The surface this binder covers is made mostly of β-strands, with a few loop residues alongside, and it mixes acidic side chains and lysines with aromatic and aliphatic patches. It belongs to an acetyltransferase from Streptomyces, possibly just one domain of that protein, and the binder is a nanobody.

Target sequence: MRKSYAAVLTAVMGAVAVVASTTPSYAAANPASICGSGYSVIDSEKVSNSPAATSYLLWNGSSNCVVTIRAIAGKATLMHAKLRVQGGSWKGDENDYTSYAGPVRAAANGTCVMWGGGINEASYTSGWEHCG

Starting nanobody: QVQLVESGGGSVQAGGSLRLSCAASGYTDNIERMAWFRQAPGKGDERVAVIFFDFESTNYADSVKGRFTISQDNAKNTVYLQMNSLKPEDTALYYCASKDPSDPSKTYSNWGQGTQVTVSS

The predicted pose of the binder on its target:
Amino acid sequence: MRKSYAAVLTAVMGAVAVVASTTPSYAAANPASICGSGYSVIDSEKVSNSPAATSYLLWNGSSNCVVTIRAIAGKATLMHAKLRVQGGSWKGDENDYTSYAGPVRAAANGTCVMWGGGINEASYTSGWEHCG
Amino acid sequence: QVQLVESGGGSVQAGGSLRLSCAASGYTDNIERMAWFRQAPGKGDERVAVIFFDFESTNYADSVKGRFTISQDNAKNTVYLQMNSLKPEDTALYYCASKDPSDPSKTYSNWGQGTQVTVSS
């Protein structure tokens, strides 16, 4: 099981006392559907607990894809997803989103990647990984 | 660590322009993003603009979209806030902050002291 830096623990957990919410809840978007045909999740990192959000790294046999997804969609909030192939520059997607940031895709055969994402002030950035 | 020093504040008439600078020094290699915040008297802090260094993305508060532009120099050690079409409600202490993702205990790792902007009618 892969574990990221303690940076994912920067999300200050307020006491979430909402026990029986009557507000609409939206199911989390599916990372494979967002990234497209042939992609499977190969890594993930929870980037925030409040609001809950996870960055996902996916692979389709030739390219990586990154998405950052809120567990529950809500008010548009600053989110990002990012991906860097070794030897290249960062690619990213950042805006005020209700549900997810990304997909961010790059071909990565035979090289390492860094990846990550964030919501509000909470973020995760990997080291060089998945060097295949 | 990282030190941030703002400059360029001052007084200006409504409709005018100012350009703020935030110079970063020290160990700047790990800066993920920098932001401009403002605090008006009797109000909480507002994040006015943010720039992500990794992939050169910018974002703005709705109150300033179309009027303010955040940018950086080629060395990425200084960020600017170009403020156009200023209004009296833009009067505030403006300060910059930087995020180092290796410090998970803080929302922003470093903060500047601020520069005052006053917009008169």

Every structure here, and every rise or fall in binding, comes from computation and has not been checked by experiment. Residues are numbered sequentially along each chain, without an antibody numbering scheme. Each step makes one mutation in the working design, meaning the best design so far, and is judged against it.

Is the F55V variant predicted to bind the target more strongly? No, it is predicted to bind more weakly. In the binder's CDR2, F55 lies against the target's H80, K82, G92 and E94. A glycine leaves room on the face of a strand, and a flat ring can settle there between the longer side chains. Valine probably cannot span that patch, though the variant has no dependable bound structure to show it.

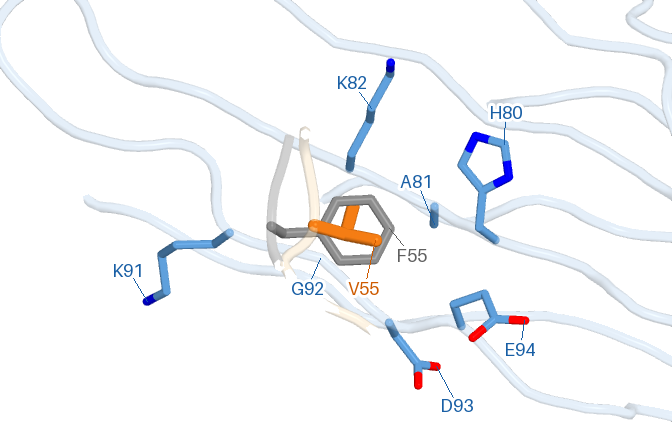
F55V is laid onto the earlier design's pose, with the old side chain gray, the new one orange, and target residues including H80, K82, G92 and E94 blue. Only one of the repeated predictions is pictured each time, with dashes for its possible hydrogen bonds; the text goes by what most predictions agree on, which may be fewer bonds.

Weaker or stronger: the binder with N59M? Weaker, by prediction. N59, also in CDR2, rests against the target's L78, so a hydrophobic replacement might seem a natural fit. Yet the methionine variant cannot be placed on the target with confidence. The target's acidic E94 and D96 are nearby, and a short amide that donates hydrogen bonds may suit them better.

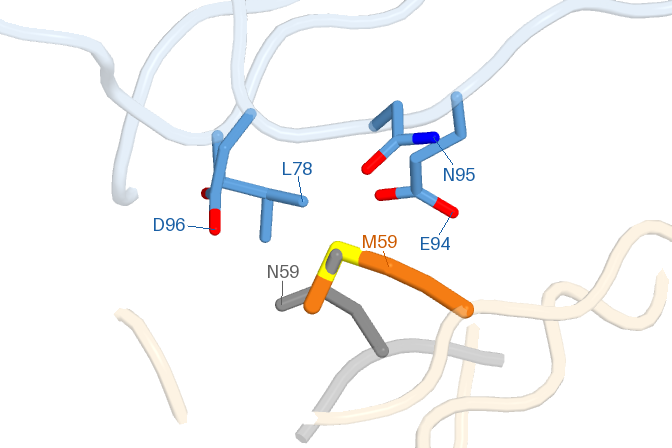
N59M is shown with target residues L78, E94, N95 and D96.

Should R33M be avoided? Yes, predicted binding drops. R33 in CDR1 lies along the target's E121 and donates a hydrogen bond to its backbone. Methionine keeps much of the length but has neither the donor groups nor the positive charge. How the variant would sit is uncertain, but the result suggests that arginine's polar tip matters.

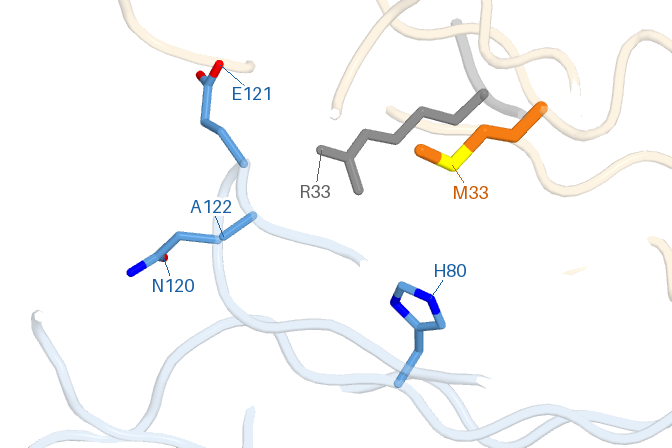
R33M is shown with target residues H80, N120, E121 and A122.

How, does E32T change binding? It erodes it in the model. The binder's E32, in CDR1, forms a salt bridge with the target's K82 and a hydrogen bond to its S123. No reliable complex emerges with threonine, which is shorter and uncharged, so losing the charge pair is a likely cause.

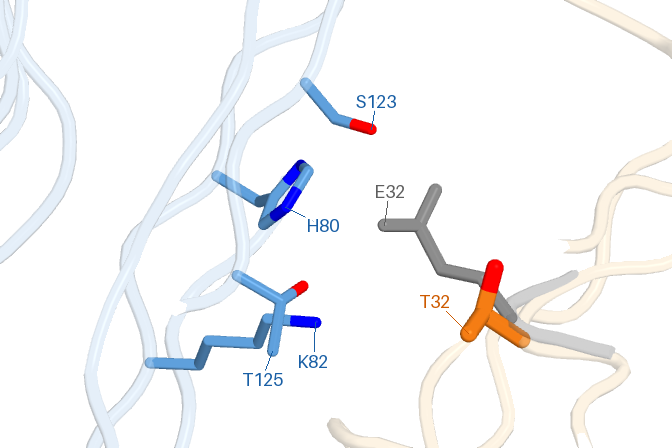
E32T is laid onto the earlier design's pose beside target residues H80, K82, S123 and T125.

Does S57V favour binding or disfavour it? The prediction disfavours it. S57 in CDR2 hydrogen-bonds to the target's E94. Valine would offer that carboxylate a branched hydrocarbon in place of a hydroxyl, which may be why this variant finds no convincing position. The starting nanobody remains the working design.

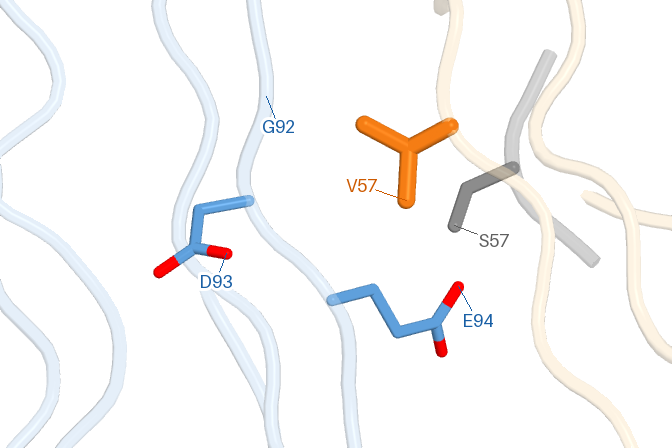
S57V is shown with target residues G92, D93 and E94.

Which way does affinity move with P101V? Upward, as computed. P101 in CDR3 only grazes the target's T125, whereas valine packs against it and forms a backbone hydrogen bond with it. Proline lacks a backbone NH and restricts the chain's shape, so replacing it plausibly lets the loop meet the strand more closely. Elsewhere, the binder's N59 gains a hydrogen bond to the target's E94, while the binder's Y108 loses one to the target's E121. P101V joins the working design.

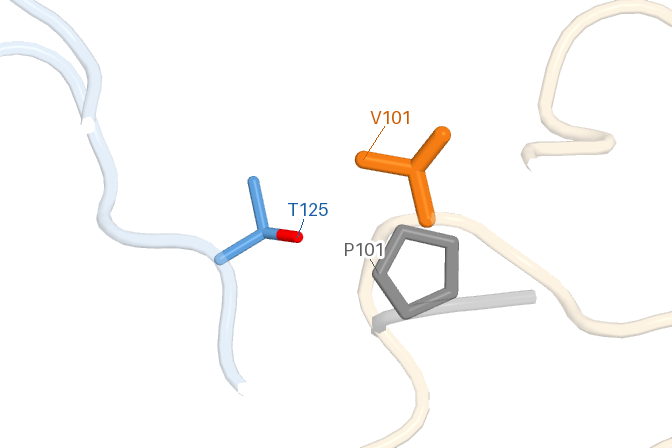
P101V is shown beside the target's T125, with the old binder laid onto the new pose.

Is the K99R variant expected to bind more strongly? No, it is expected to bind far more weakly. K99 in CDR3 makes only glancing contact with the target's E121 and S123, and with arginine the binder has no trustworthy placement. The charge is unchanged, so the broader tip may fit poorly, but such light contacts do not explain so large a loss.

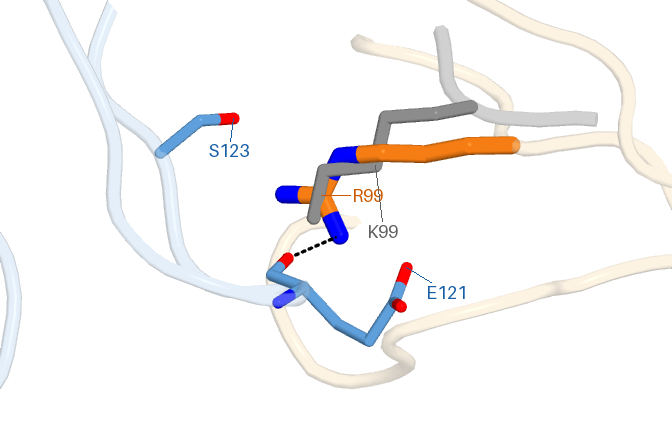
K99R is shown with target residues E121 and S123.

Is the binder weaker or stronger with F55Y? Much weaker, according to the prediction. The binder's F55 still covers the target's H80, K82, G92 and E94, and adding just a hydroxyl leaves the complex unresolved. Since valine also loses here, the site seems to want a broad ring while having little room for an extra polar group.

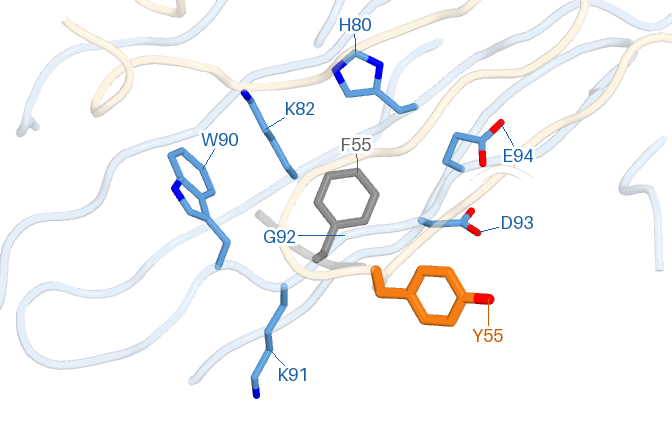
F55Y is laid onto the earlier design's pose among target residues including H80, K82, W90, G92 and E94.

Should T107L be avoided? Yes, modelled binding falls sharply. In the working design, T107 in CDR3 just brushes the target's E121, and the leucine variant yields no credible bound arrangement. With so little contact to lose, the interface offers no clear explanation.

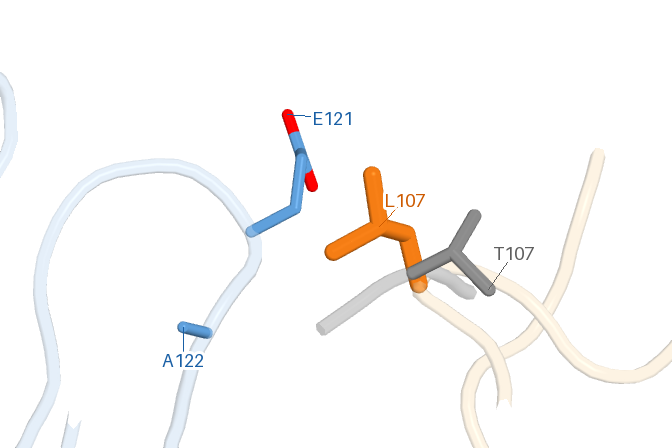
T107L is shown with target residues E121 and A122.

What does R33D do to binding? It is predicted to erode it severely. The binder's R33 now hydrogen-bonds to the backbone of the target's N120 and E121. Aspartate is much shorter, cannot donate those bonds, and would bring a negative charge toward a glutamate. Its placement is uncertain, but as with methionine, the loss points to a need for a long hydrogen-bond donor.

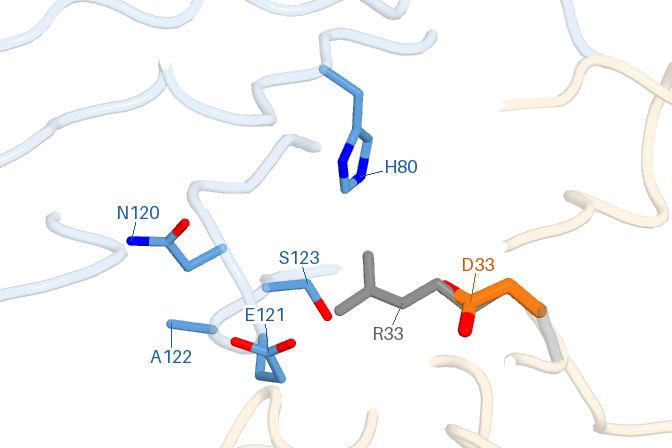
R33D is laid onto the earlier design's pose near target residues H80, N120, E121, A122 and S123.

Does F55R favour binding or disfavour it? It strongly disfavours it in the model. Arginine could in principle pair with the target's E94, but the patch under the binder's F55 also includes the target's H80, G92 and positively charged K82. No well-defined complex results. Together with valine and tyrosine, this suggests that the patch prefers a flat, nonpolar ring despite the charges around it.

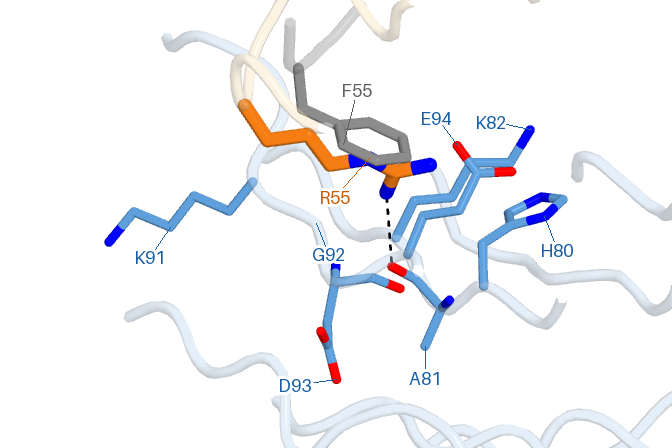
F55R is shown among target residues including H80, K82, G92 and E94.

In which direction does affinity move with T107Y? Nowhere much; the predicted affinity stays about the same. Tyrosine, like the binder's threonine before it, only skims the target's E121. A large side chain can evidently be accommodated, so size alone cannot account for the leucine result. The working design keeps T107.

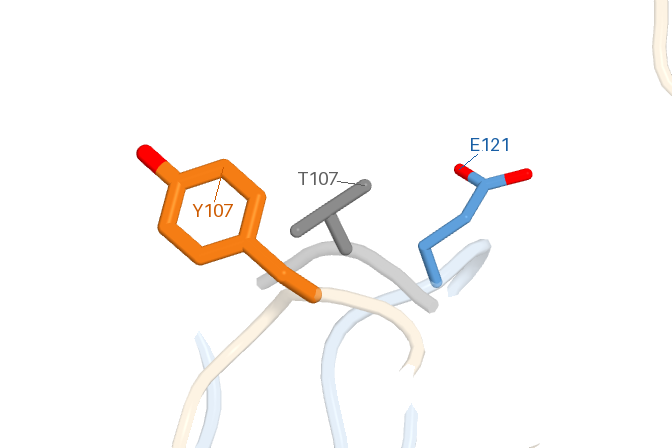
T107Y is shown beside the target's E121.

Is the T58A variant predicted to hold the target more tightly? No, its predicted hold is weaker. Threonine and alanine at this CDR2 position both make only marginal contact with the target's E94, and the changes appear nearby. The binder's D54 loses its salt bridge with the target's K82, and the binder's F55 no longer packs against the target's H80 and K82. T58 may therefore help hold CDR2 in shape, and it is retained.

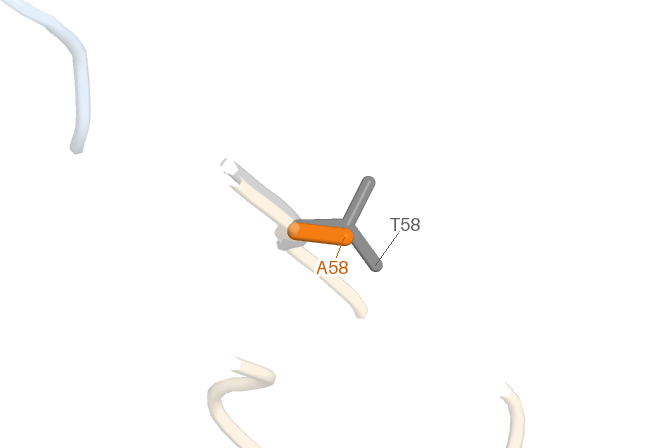
T58A is shown with no target residue close enough to be drawn.

Weaker or stronger: the binder with S109N? Stronger, by prediction. Neither serine nor asparagine at this CDR3 position keeps a steady contact with the target. However, the binder's K106 gains a salt bridge with the target's E45 and a hydrogen bond to the backbone of its K46, while framework residue R47 settles against the target's E121. The benefit seems indirect, perhaps arising from a shift in the loop's preferred shape. S109N is carried forward alongside P101V.

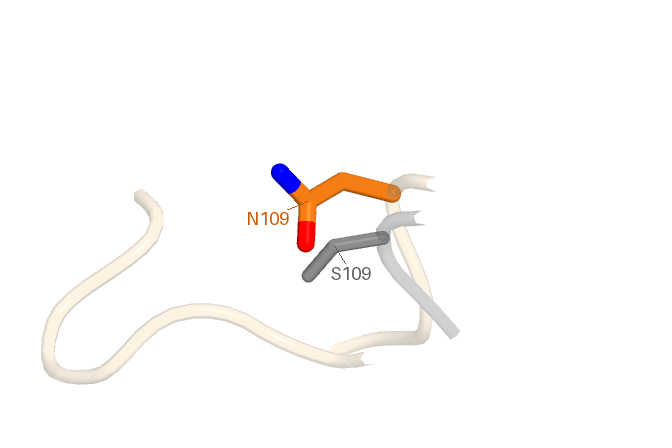
S109N is shown alone, as no target residue lies near enough to be drawn.

Should K99R be avoided in this updated working design? Yes, computed binding again drops steeply. The binder's K99 now packs against the target's S123 and hydrogen-bonds to it, while the arginine variant once more lacks a reliable placement. A large loss in both backgrounds suggests that lysine's shape matters here, and that positive charge alone is insufficient.

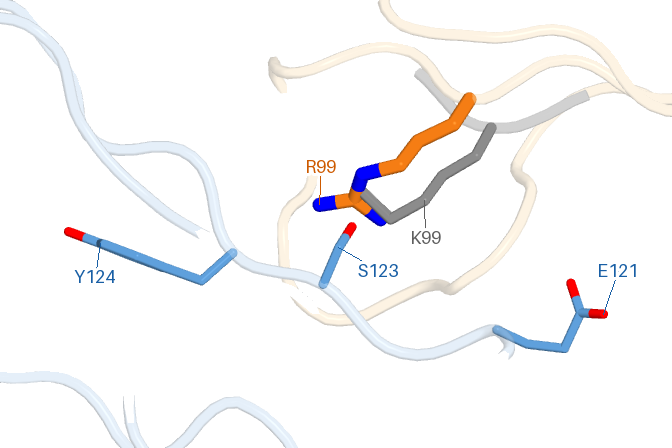
K99R is shown with target residues E121, S123 and Y124.

How does V50W change binding? It erodes predicted binding greatly. V50 in CDR2 meets the target's L78 in a compact hydrophobic contact. Tryptophan is also hydrophobic but far larger, and it probably crowds the target or neighbouring binder residues. The modelled complex is too uncertain to say which.

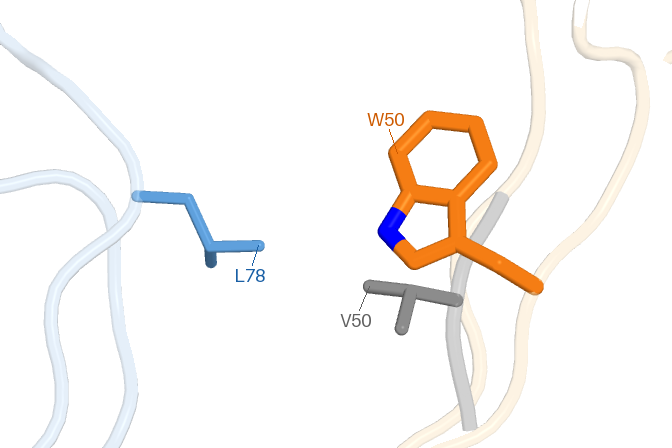
V50W is shown beside the target's L78.

Does Y108L favour binding or disfavour it? The prediction favours it by a wide margin. In the working design, Y108 in CDR3 packs against the target's E121 and is again hydrogen-bonded to it. Leucine keeps the packing and gives up the bond. The binder's K106 gains packing against the target's V47, although the binder's E32 loses its hydrogen bond to the target's S123 and the binder's F52 comes away from the target's L78. A smaller side chain may let CDR3 seat better, but these exchanges do not fully explain the size of the gain. Y108L is kept.

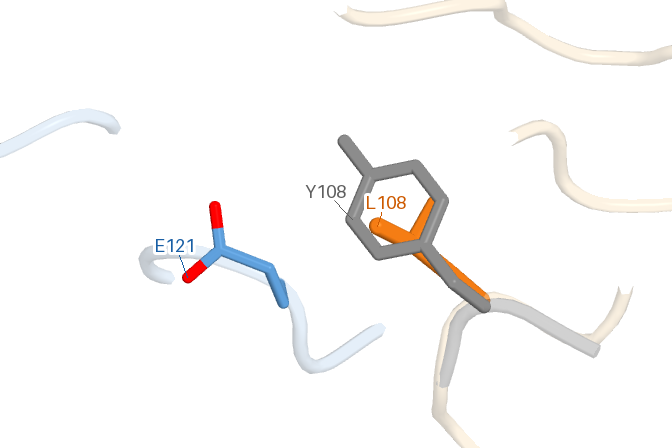
Y108L is shown beside the target's E121.

The best design overall carries P101V, Y108L and S109N. It is predicted to bind far more strongly than the starting nanobody, and its interface is modelled with confidence.

Final nanobody: QVQLVESGGGSVQAGGSLRLSCAASGYTDNIERMAWFRQAPGKGDERVAVIFFDFESTNYADSVKGRFTISQDNAKNTVYLQMNSLKPEDTALYYCASKDVSDPSKTLNNWGQGTQVTVSS

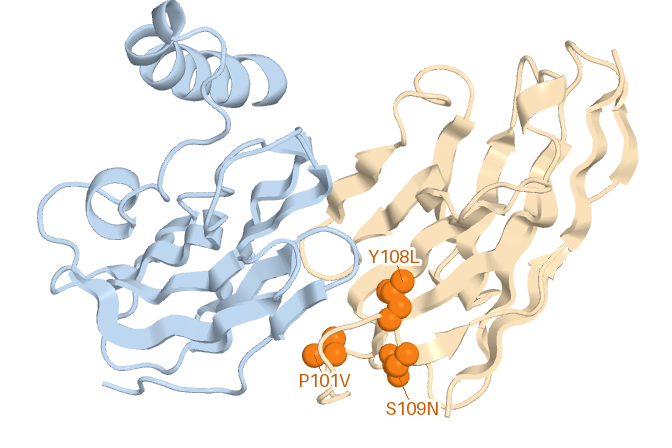
The whole final complex is shown with the target pale blue, the binder pale orange, and the side chains that differ from the start as orange spheres.

So what does this target want from a binder? In CDR2, the predictions favour phenylalanine at 55, spread over the target's H80, K82, W90, K91, G92 and E94, and a compact valine at 50 against the target's L78. They favour small hydrogen-bond donors at 57 and 59 facing the target's E94, with the binder's N59 also reaching the target's D96 and T58 apparently supporting the loop. In CDR1, they favour an acid at 32 for the target's K82 and arginine at 33 for the backbone of the target's E121. The binder's F52 adds packing, and its R47, D54 and K65 form salt bridges with the target's E121, K82 and D96 respectively, though no step tests these positions.

In CDR3, where all the predicted gains arise, the preference is for valine over proline at 101, leucine over tyrosine at 108, and asparagine over serine at 109, with lysine kept at 99. With that combination, the binder's K106 reaches across the target's E45, K46, V47, S123 and Y124.

The predictions argue against removing the binder's polar groups at 32, 33 and 57 to 59, and against shrinking its ring at 55 or making that side chain polar or charged. They also disfavour tryptophan at 50, arginine at 99 and leucine at 107. On this surface, they favour keeping the CDR1 and CDR2 side chains that already match the strands while adjusting how CDR3 lies beside them.